Target, the ribosomal processing cysteine protease Prp from Eubacteriales: MIQVNVEKKQGNYRKFSIDGHAEYAEAGQDIVCAAVSALVINTINSIEEFTEDAFTCDCKDGMIQNWEFTSGVSDKAALLMDALVLGLENIEKSYGTEYLTVEVNEE

Starting antibody Fv: VH: QVQLQQSGPRLVRPSQTLSLTCAISGDSDDIDGLSWSWIRQSPSRGLEWLGRTFHLFMWFNDYAVSVKSRITVNPDTSRNQFTLQLNSVTPEDTALYYCARDTDYSDDDDDDYSDYWGQGTLVTVSS VL: QSALTQPASVSGSPGQSITISCTGTSSDVKALKKLNWYQQHPDKAPKVLLYEVSKRPSGVSSRFSGSKSGNTASLTISGLQAEDQADYHCSSYRRLFPYVFGGGTKLTVL

In silico complex, binder last:
Amino acid sequence: MIQVNVEKKQGNYRKFSIDGHAEYAEAGQDIVCAAVSALVINTINSIEEFTEDAFTCDCKDGMIQNWEFTSGVSDKAALLMDALVLGLENIEKSYGTEYLTVEVNEE
Amino acid sequence: QVQLQQSGPRLVRPSQTLSLTCAISGDSDDIDGLSWSWIRQSPSRGLEWLGRTFHLFMWFNDYAVSVKSRITVNPDTSRNQFTLQLNSVTPEDTALYYCARDTDYSDDDDDDYSDYWGQGTLVTVSS
Amino acid sequence: QSALTQPASVSGSPGQSITISCTGTSSDVKALKKLNWYQQHPDKAPKVLLYEVSKRPSGVSSRFSGSKSGNTASLTISGLQAEDQADYHCSSYRRLFPYVFGGGTKLTVL
């Protein structure tokens, strides 16, 4: 099971963590891990490619323990983060919370 | 200190599969905490990144377009090593092959480079 | 599909400053933020010399400096010494992006 925590501040997603492990995943979990990984990789890559926004990623043990903007959040980056959260929530709805949970907290 | 120790055959015939192993030892992180690359070098083309394996919730591979149809990089966490397979080799694949540890992208220390390299394995493809 | 272009060779005399260029296409400007330089002596694996354009790992001499302008990064070696004779490679590395090397530059110290 993958647990996503996202923190929102002043209308923008600014920080997220993803905890979960695919090494022992059953067949359904493998599909969800692949989908989550693709969304996350594409979003981080897009922020680097299309924006000047700075961020840090504490990525250990094949997880994202903390990913966080260290600058302000540009309009393009905000849109990319909105798309990430939309995609993750849709995966949660489609496969169920036994595979993925997404929690969004307001700061 | 981290050491990357390469092993594998030095002579491969055309149309066969080139297979190399990179064993990781020393004061290293677990293999699934970092990115691991294969890079080759020839006098005519210089350094050429071939591909990498890394773990983000599952194992991923990224491969250079030039070899994508023929390459596989596999982690072996139980033996703390990773392997290269390059299918259907030709004499053009003759090169000095390196494995390398890529740094962790999560760090504020700006450590985005290959910080440890294997000793190199010269592989000749000929009949 | 060459992403990074380097001169094949450069030369200089001891004490001079020399510069090695690494040029990407106009689409590579973002990749140049994560541009690294490696030094490689004969029969040895490459060693990182600079990362993120201009940052030096511990133990690398301050004679080595880096800069970029537009889609070109530059490695400058001041006070050229005989042991600087080596091959120099630029690369653009980002863990979630394809890893790219330049063609390499052979530096000859006259």

The site combines a helical stretch, running from C33 past hydrophobic I41 and I44 to acidic E48 and E49, with strand and loop residues including I18 and T51 to I64. Binder residues are marked HC (heavy chain) or LC (light chain) and numbered sequentially along each chain; unmarked residues are the target's. Every structure and binding outcome here is computed, and none is measured.

Is predicted binding increased, decreased or unchanged by HC F57M + HC Y105P?

Result: Essentially unchanged, so the starting design remains the running best. Flexible methionine keeps the I18 contact and the backbone hydrogen bond to G62, trading M63 and I64 for I2, C33, V36 and S37. Proline gives up tyrosine's contact with C59.

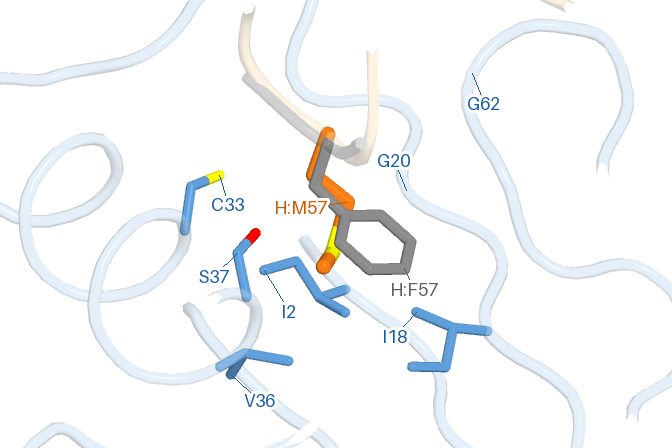
HC F57M near I18, C33 and G62, with the old side chain gray, the new one orange and target residues blue. Dashes in these pictures mark polar contacts in a single prediction; only those that persist from model to model count as bonds in the text.

How would HC L56F + HC Y105E change the interaction?

Result: It is predicted to weaken it. Leucine lies against I41 and I64, and tyrosine against C59, but the mutant cannot be placed reliably, so neither replacement can be singled out.

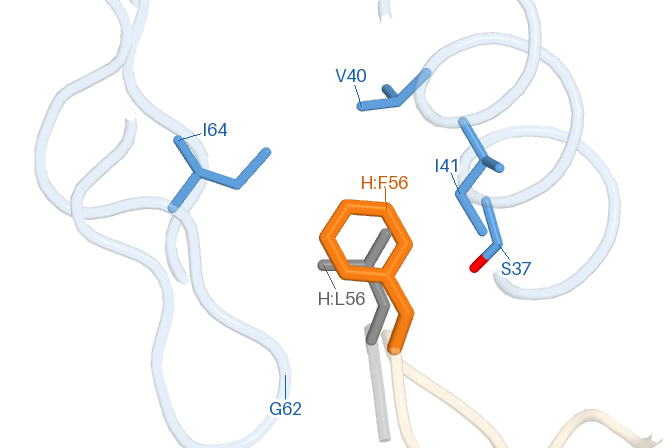
HC L56F beside S37, I41 and I64.

Is HC F57M + LC K30S bad news for binding?

Result: No, the prediction is neutral, and the running best stands. Methionine settles as before. Serine loses lysine's salt bridge to E52 and hydrogen bond to the T51 backbone, but a new hydrogen bond to E49 may compensate.

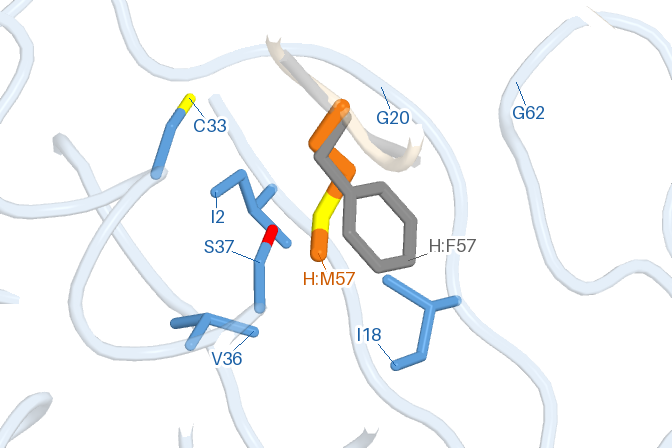
HC F57M among I2, I18, C33 and V36.

Does HC D108T + LC K33Y at least match the running best?

Result: No, its predicted binding falls short. The original aspartate touches T56 and the lysine pairs with E52. With no trustworthy model of the mutant complex, the cause stays open.

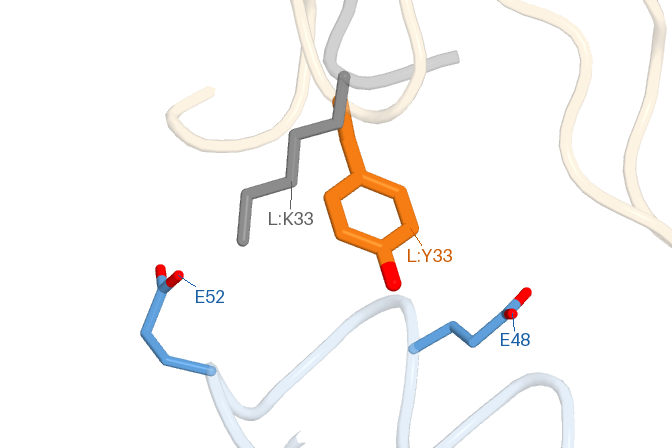
LC K33Y near E48 and E52.

How would you classify the effect of HC D108T + LC L96F on binding?

Result: Greatly increased in the prediction, and both replacements are carried forward. Threonine leaves T56 to hydrogen-bond with K60. In CDR-L3, phenylalanine loses a backbone bond to N45 but stays on I41 and I44, plausibly covering them more fully. Neither replacement is isolated here. The gain comes despite losing the LC K33 salt bridge to E52, so that pair seems dispensable.

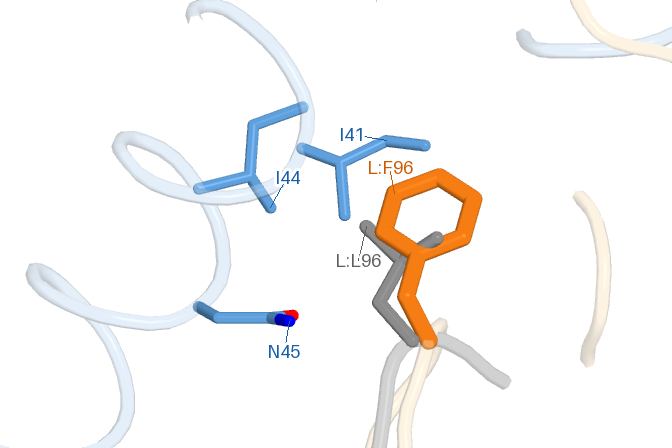
LC L96F beside I41, I44 and N45.

What would HC L56H do to the interaction?

Result: It would weaken it sharply, according to the model. This CDR-H2 leucine touches I41 and M63 while its backbone bonds to S37. The mutant has no dependable placement, but polar histidine probably suits these greasy neighbours poorly.

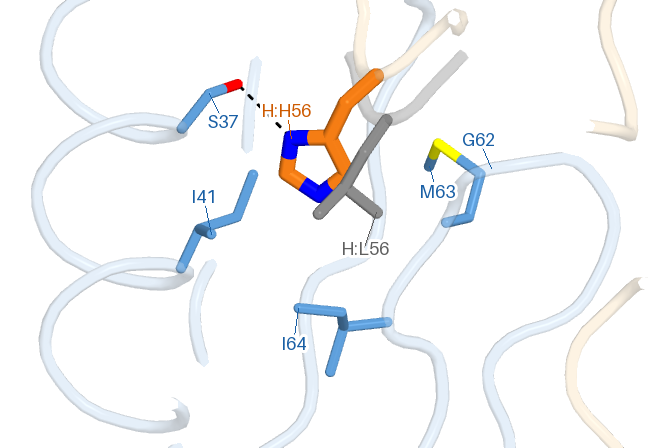
HC L56H near S37, I41 and M63.

Does HC F60W + LC F97R spell trouble?

Result: No, predicted binding rises, and this becomes the running best. Tryptophan retains S37 and I41, reaches A38 and hydrogen-bonds to S37, which a phenylalanine ring cannot do. Arginine stays against N45 and adds a salt bridge to E49. Either or both could account for the gain.

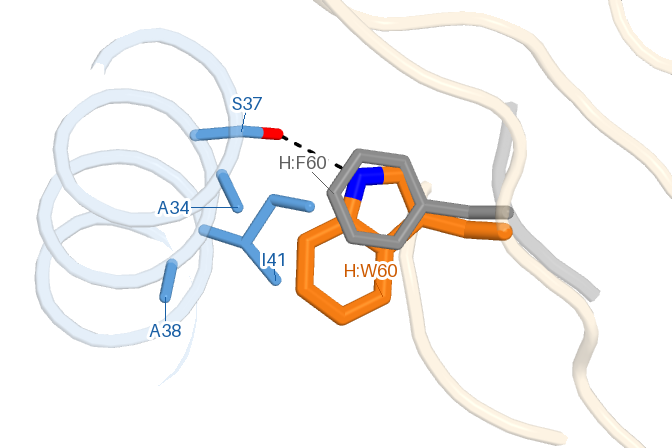
HC F60W beside S37, A38 and I41.

You need a binder at least as good as this running best. Does HC F57M clear that bar?

Result: Yes, it is predicted to surpass it, and methionine is kept. Both side chains touch I18, C33, V36, S37 and M63, and the G62 backbone bond persists, while HC L56 loses its bond to S37. These contacts do not explain the improvement.

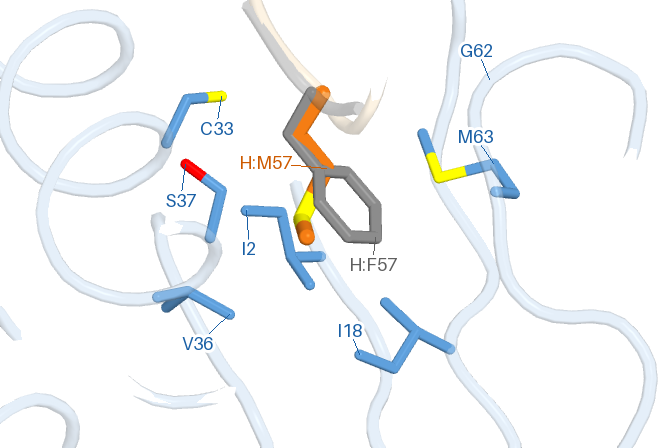
HC F57M among I18, C33, V36 and M63.

Does HC H55Y + HC D107S increase binding, decrease it or leave it unchanged?

Result: Predicted binding is about the same, and neither is kept. Tyrosine rests on G62 as histidine does. In CDR-H3, serine loses aspartate's hydrogen bond to the C57 backbone and finds no lasting partner.

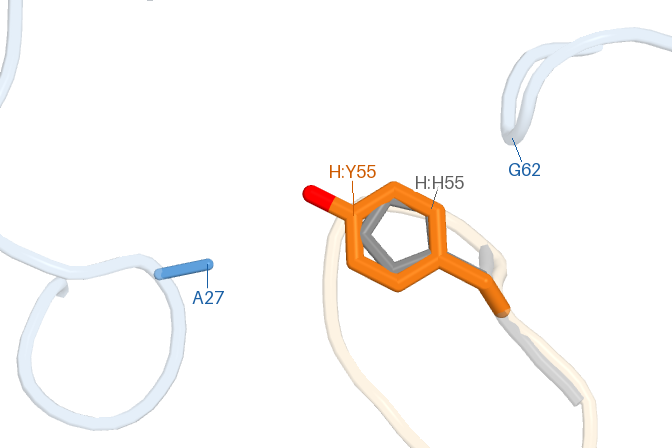
HC H55Y near A27 and G62.

How would HC H55Y alone change the interaction?

Result: It likely wouldn't, by the prediction, and the running best stands. Either ring lies against G62. Comparison with the previous mutant suggests that HC D107S also costs little.

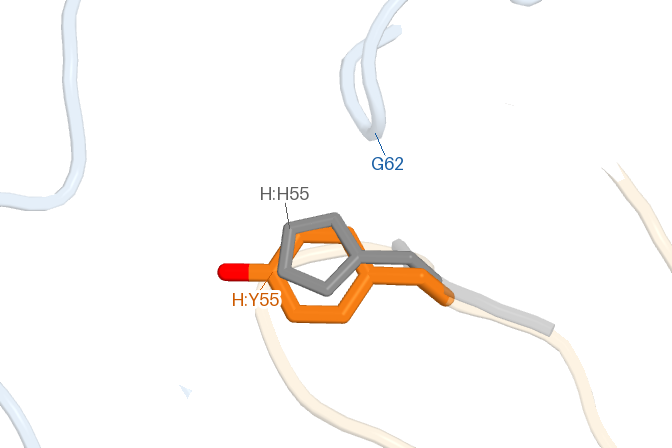
HC H55Y beside G62.

Is HC M58V bad news?

Result: No, good news: computed binding improves, and valine is carried forward. Methionine touches only A34, whereas valine meets C33 too, and HC L56 regains its backbone bond to S37. A compact, branched side chain may let CDR-H2 sit more snugly on the helix.

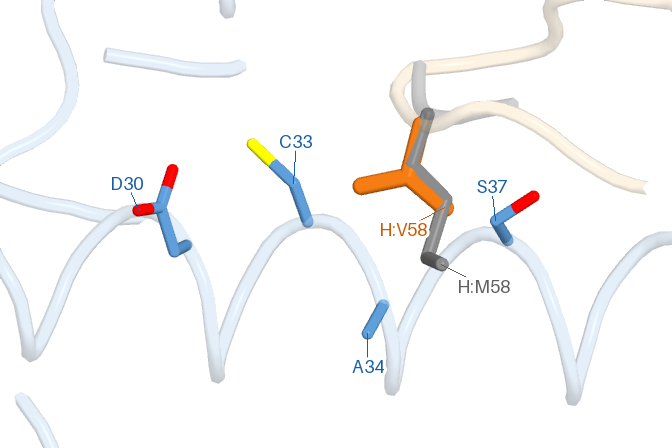
HC M58V near D30, C33, A34 and S37.

Is HC S106D + HC D107F at least as good as the running best?

Result: No, it is predicted to bind less well. Where serine has no regular partner, aspartate only grazes C57 and C59. Phenylalanine exchanges the C57 hydrogen bond for contact with I41, I44, C57 and C59. Meanwhile LC F96 loses I44 and N45, and HC D112 approaches like-charged E48. Competition for the hydrophobic patch and charge repulsion may outweigh new salt bridges from LC K33 and LC K34.

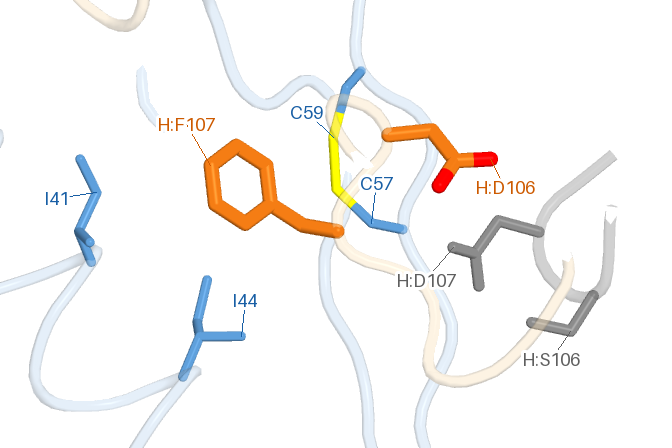
HC S106D + HC D107F near I41, I44, C57 and C59, with the old binder laid onto the new pose.

Is binding increased, decreased or unchanged by HC L56I + LC F96L?

Result: Greatly decreased in the model. Isoleucine holds S37 and I41 but loses M63 and I64, perhaps because it branches closer to the backbone. LC L96 touches only N45, leaving I41 and I44. Both chains shed hydrophobic contact, so the blame cannot be divided.

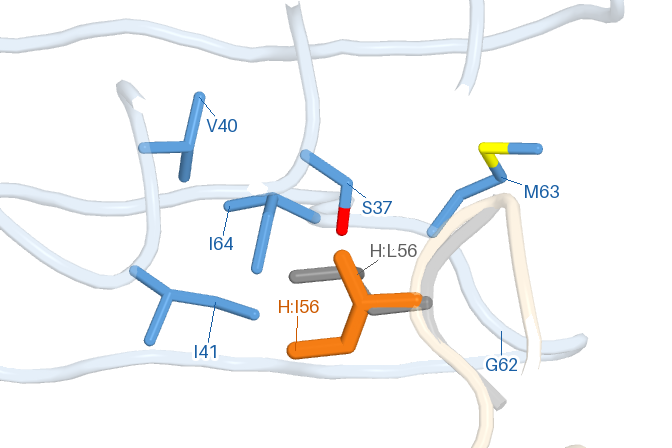
HC L56I among S37, I41, M63 and I64.

What would HC L56F + HC D107S do to the interaction?

Result: It is expected to weaken it. Phenylalanine adds V40 and G62 to its neighbours but loses the backbone bond to S37. Serine loses the C57 hydrogen bond and merely brushes C57 and D58.

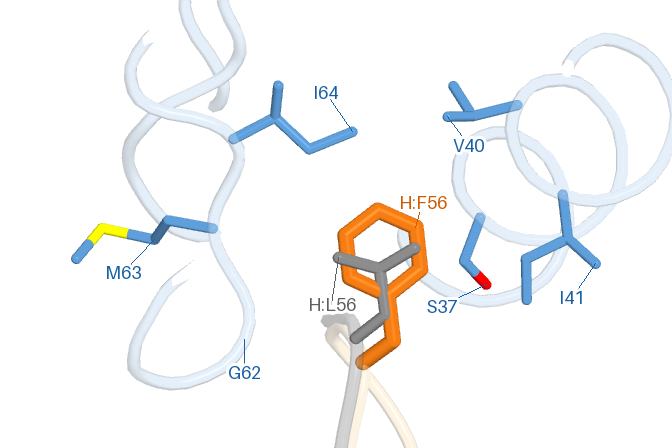
HC L56F near S37, V40, I41 and G62.

Does HC L56F hurt on its own?

Result: Yes, predicted binding suffers. The ring again touches more residues while losing the S37 bond, and neighbouring HC M57 loses its G62 backbone bond and M63 contact. The extra bulk probably shifts the loop, showing that more contacts need not mean a better fit.

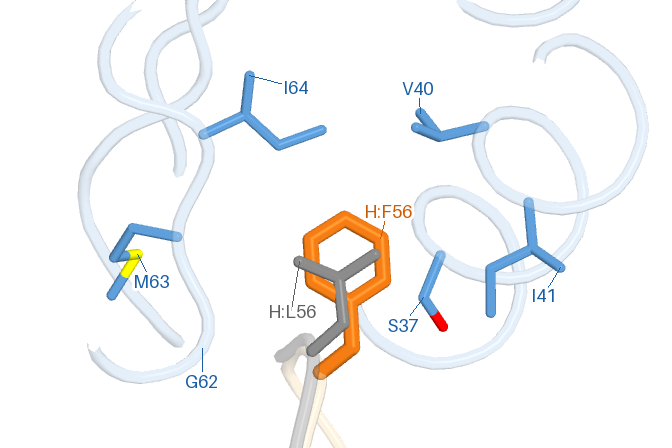
HC L56F beside S37, G62, M63 and I64.

Does LC F96Q measure up to the running best?

Result: No, its predicted binding falls far short. Glutamine touches N45 but abandons I41 and I44, and the backbone bond to N45 disappears. Although HC Y105 picks up I44, a polar amide seems a poor substitute for an aromatic ring over two isoleucines.

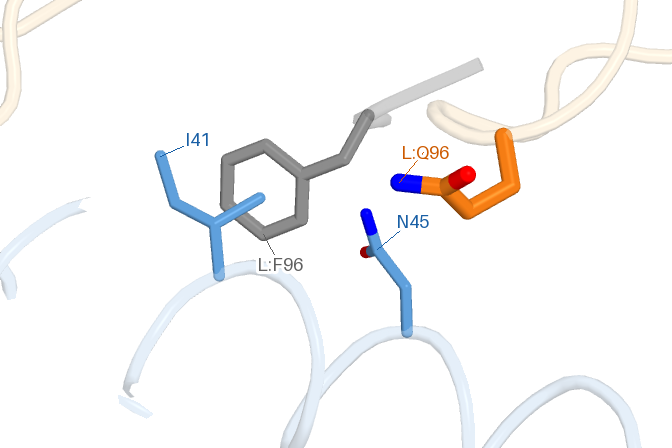
LC F96Q near I41 and N45, with the old binder laid onto the new pose.

How would you classify the effect of HC M57F + LC K34R on binding?

Result: Increased in the prediction, and both are kept. The restored phenylalanine exchanges I2 and V36 for D19 and preserves the G62 bond. Arginine, like lysine, only skims E48. Elsewhere, HC S106 gains a hydrogen bond to the K60 backbone and LC R95 meets C57. Since methionine was preferred earlier, the gain may reflect the changed surroundings or the arginine.

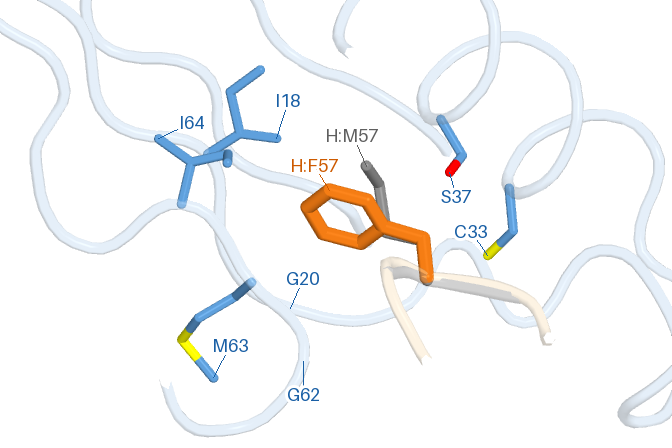
HC M57F among I18, C33, S37, G62 and M63.

The overall best, predicted to bind far better than the start, carries HC M58V + HC F60W + HC D108T + LC K34R + LC L96F + LC F97R: VH: QVQLQQSGPRLVRPSQTLSLTCAISGDSDDIDGLSWSWIRQSPSRGLEWLGRTFHLFVWWNDYAVSVKSRITVNPDTSRNQFTLQLNSVTPEDTALYYCARDTDYSDTDDDDYSDYWGQGTLVTVSS VL: QSALTQPASVSGSPGQSITISCTGTSSDVKALKRLNWYQQHPDKAPKVLLYEVSKRPSGVSSRFSGSKSGNTASLTISGLQAEDQADYHCSSYRRFRPYVFGGGTKLTVL

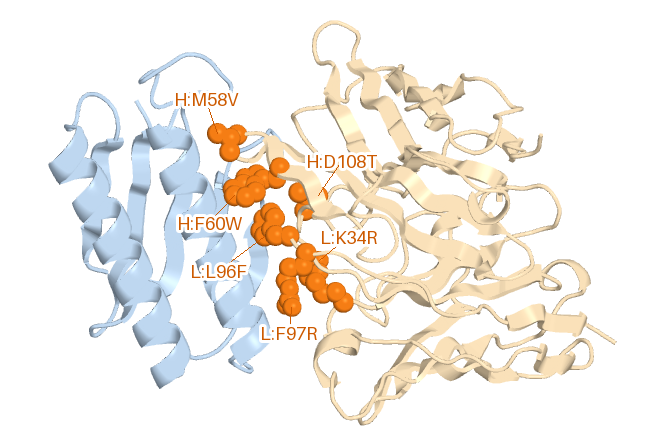
The final complex, with the target pale blue, the binder pale orange and side chains that differ from the start as orange spheres.

For this target, the predictions favor a closely fitted hydrophobic core from CDR-H2 and CDR-L3. The clearest preferences are leucine at HC 56, against I41, M63 and I64, and phenylalanine at LC 96, over I41 and I44. Compact valine suits HC 58, while HC 57 accepts phenylalanine or methionine, with its backbone bonded to G62. Tryptophan at HC 60, bonding to S37, and arginine at LC 97, pairing with E49, are favored together.

Around this core, the best model places positive LC side chains by E49 and E52, and small polar CDR-H3 residues along T56 to K60, where individual hydrogen bonds appear more negotiable. The predictions argue against polar or bulkier residues at HC 56 and against losing the ring at LC 96. More tentatively, they disfavor isoleucine at HC 56 and an aromatic at HC 107 that competes for the patch LC F96 already covers.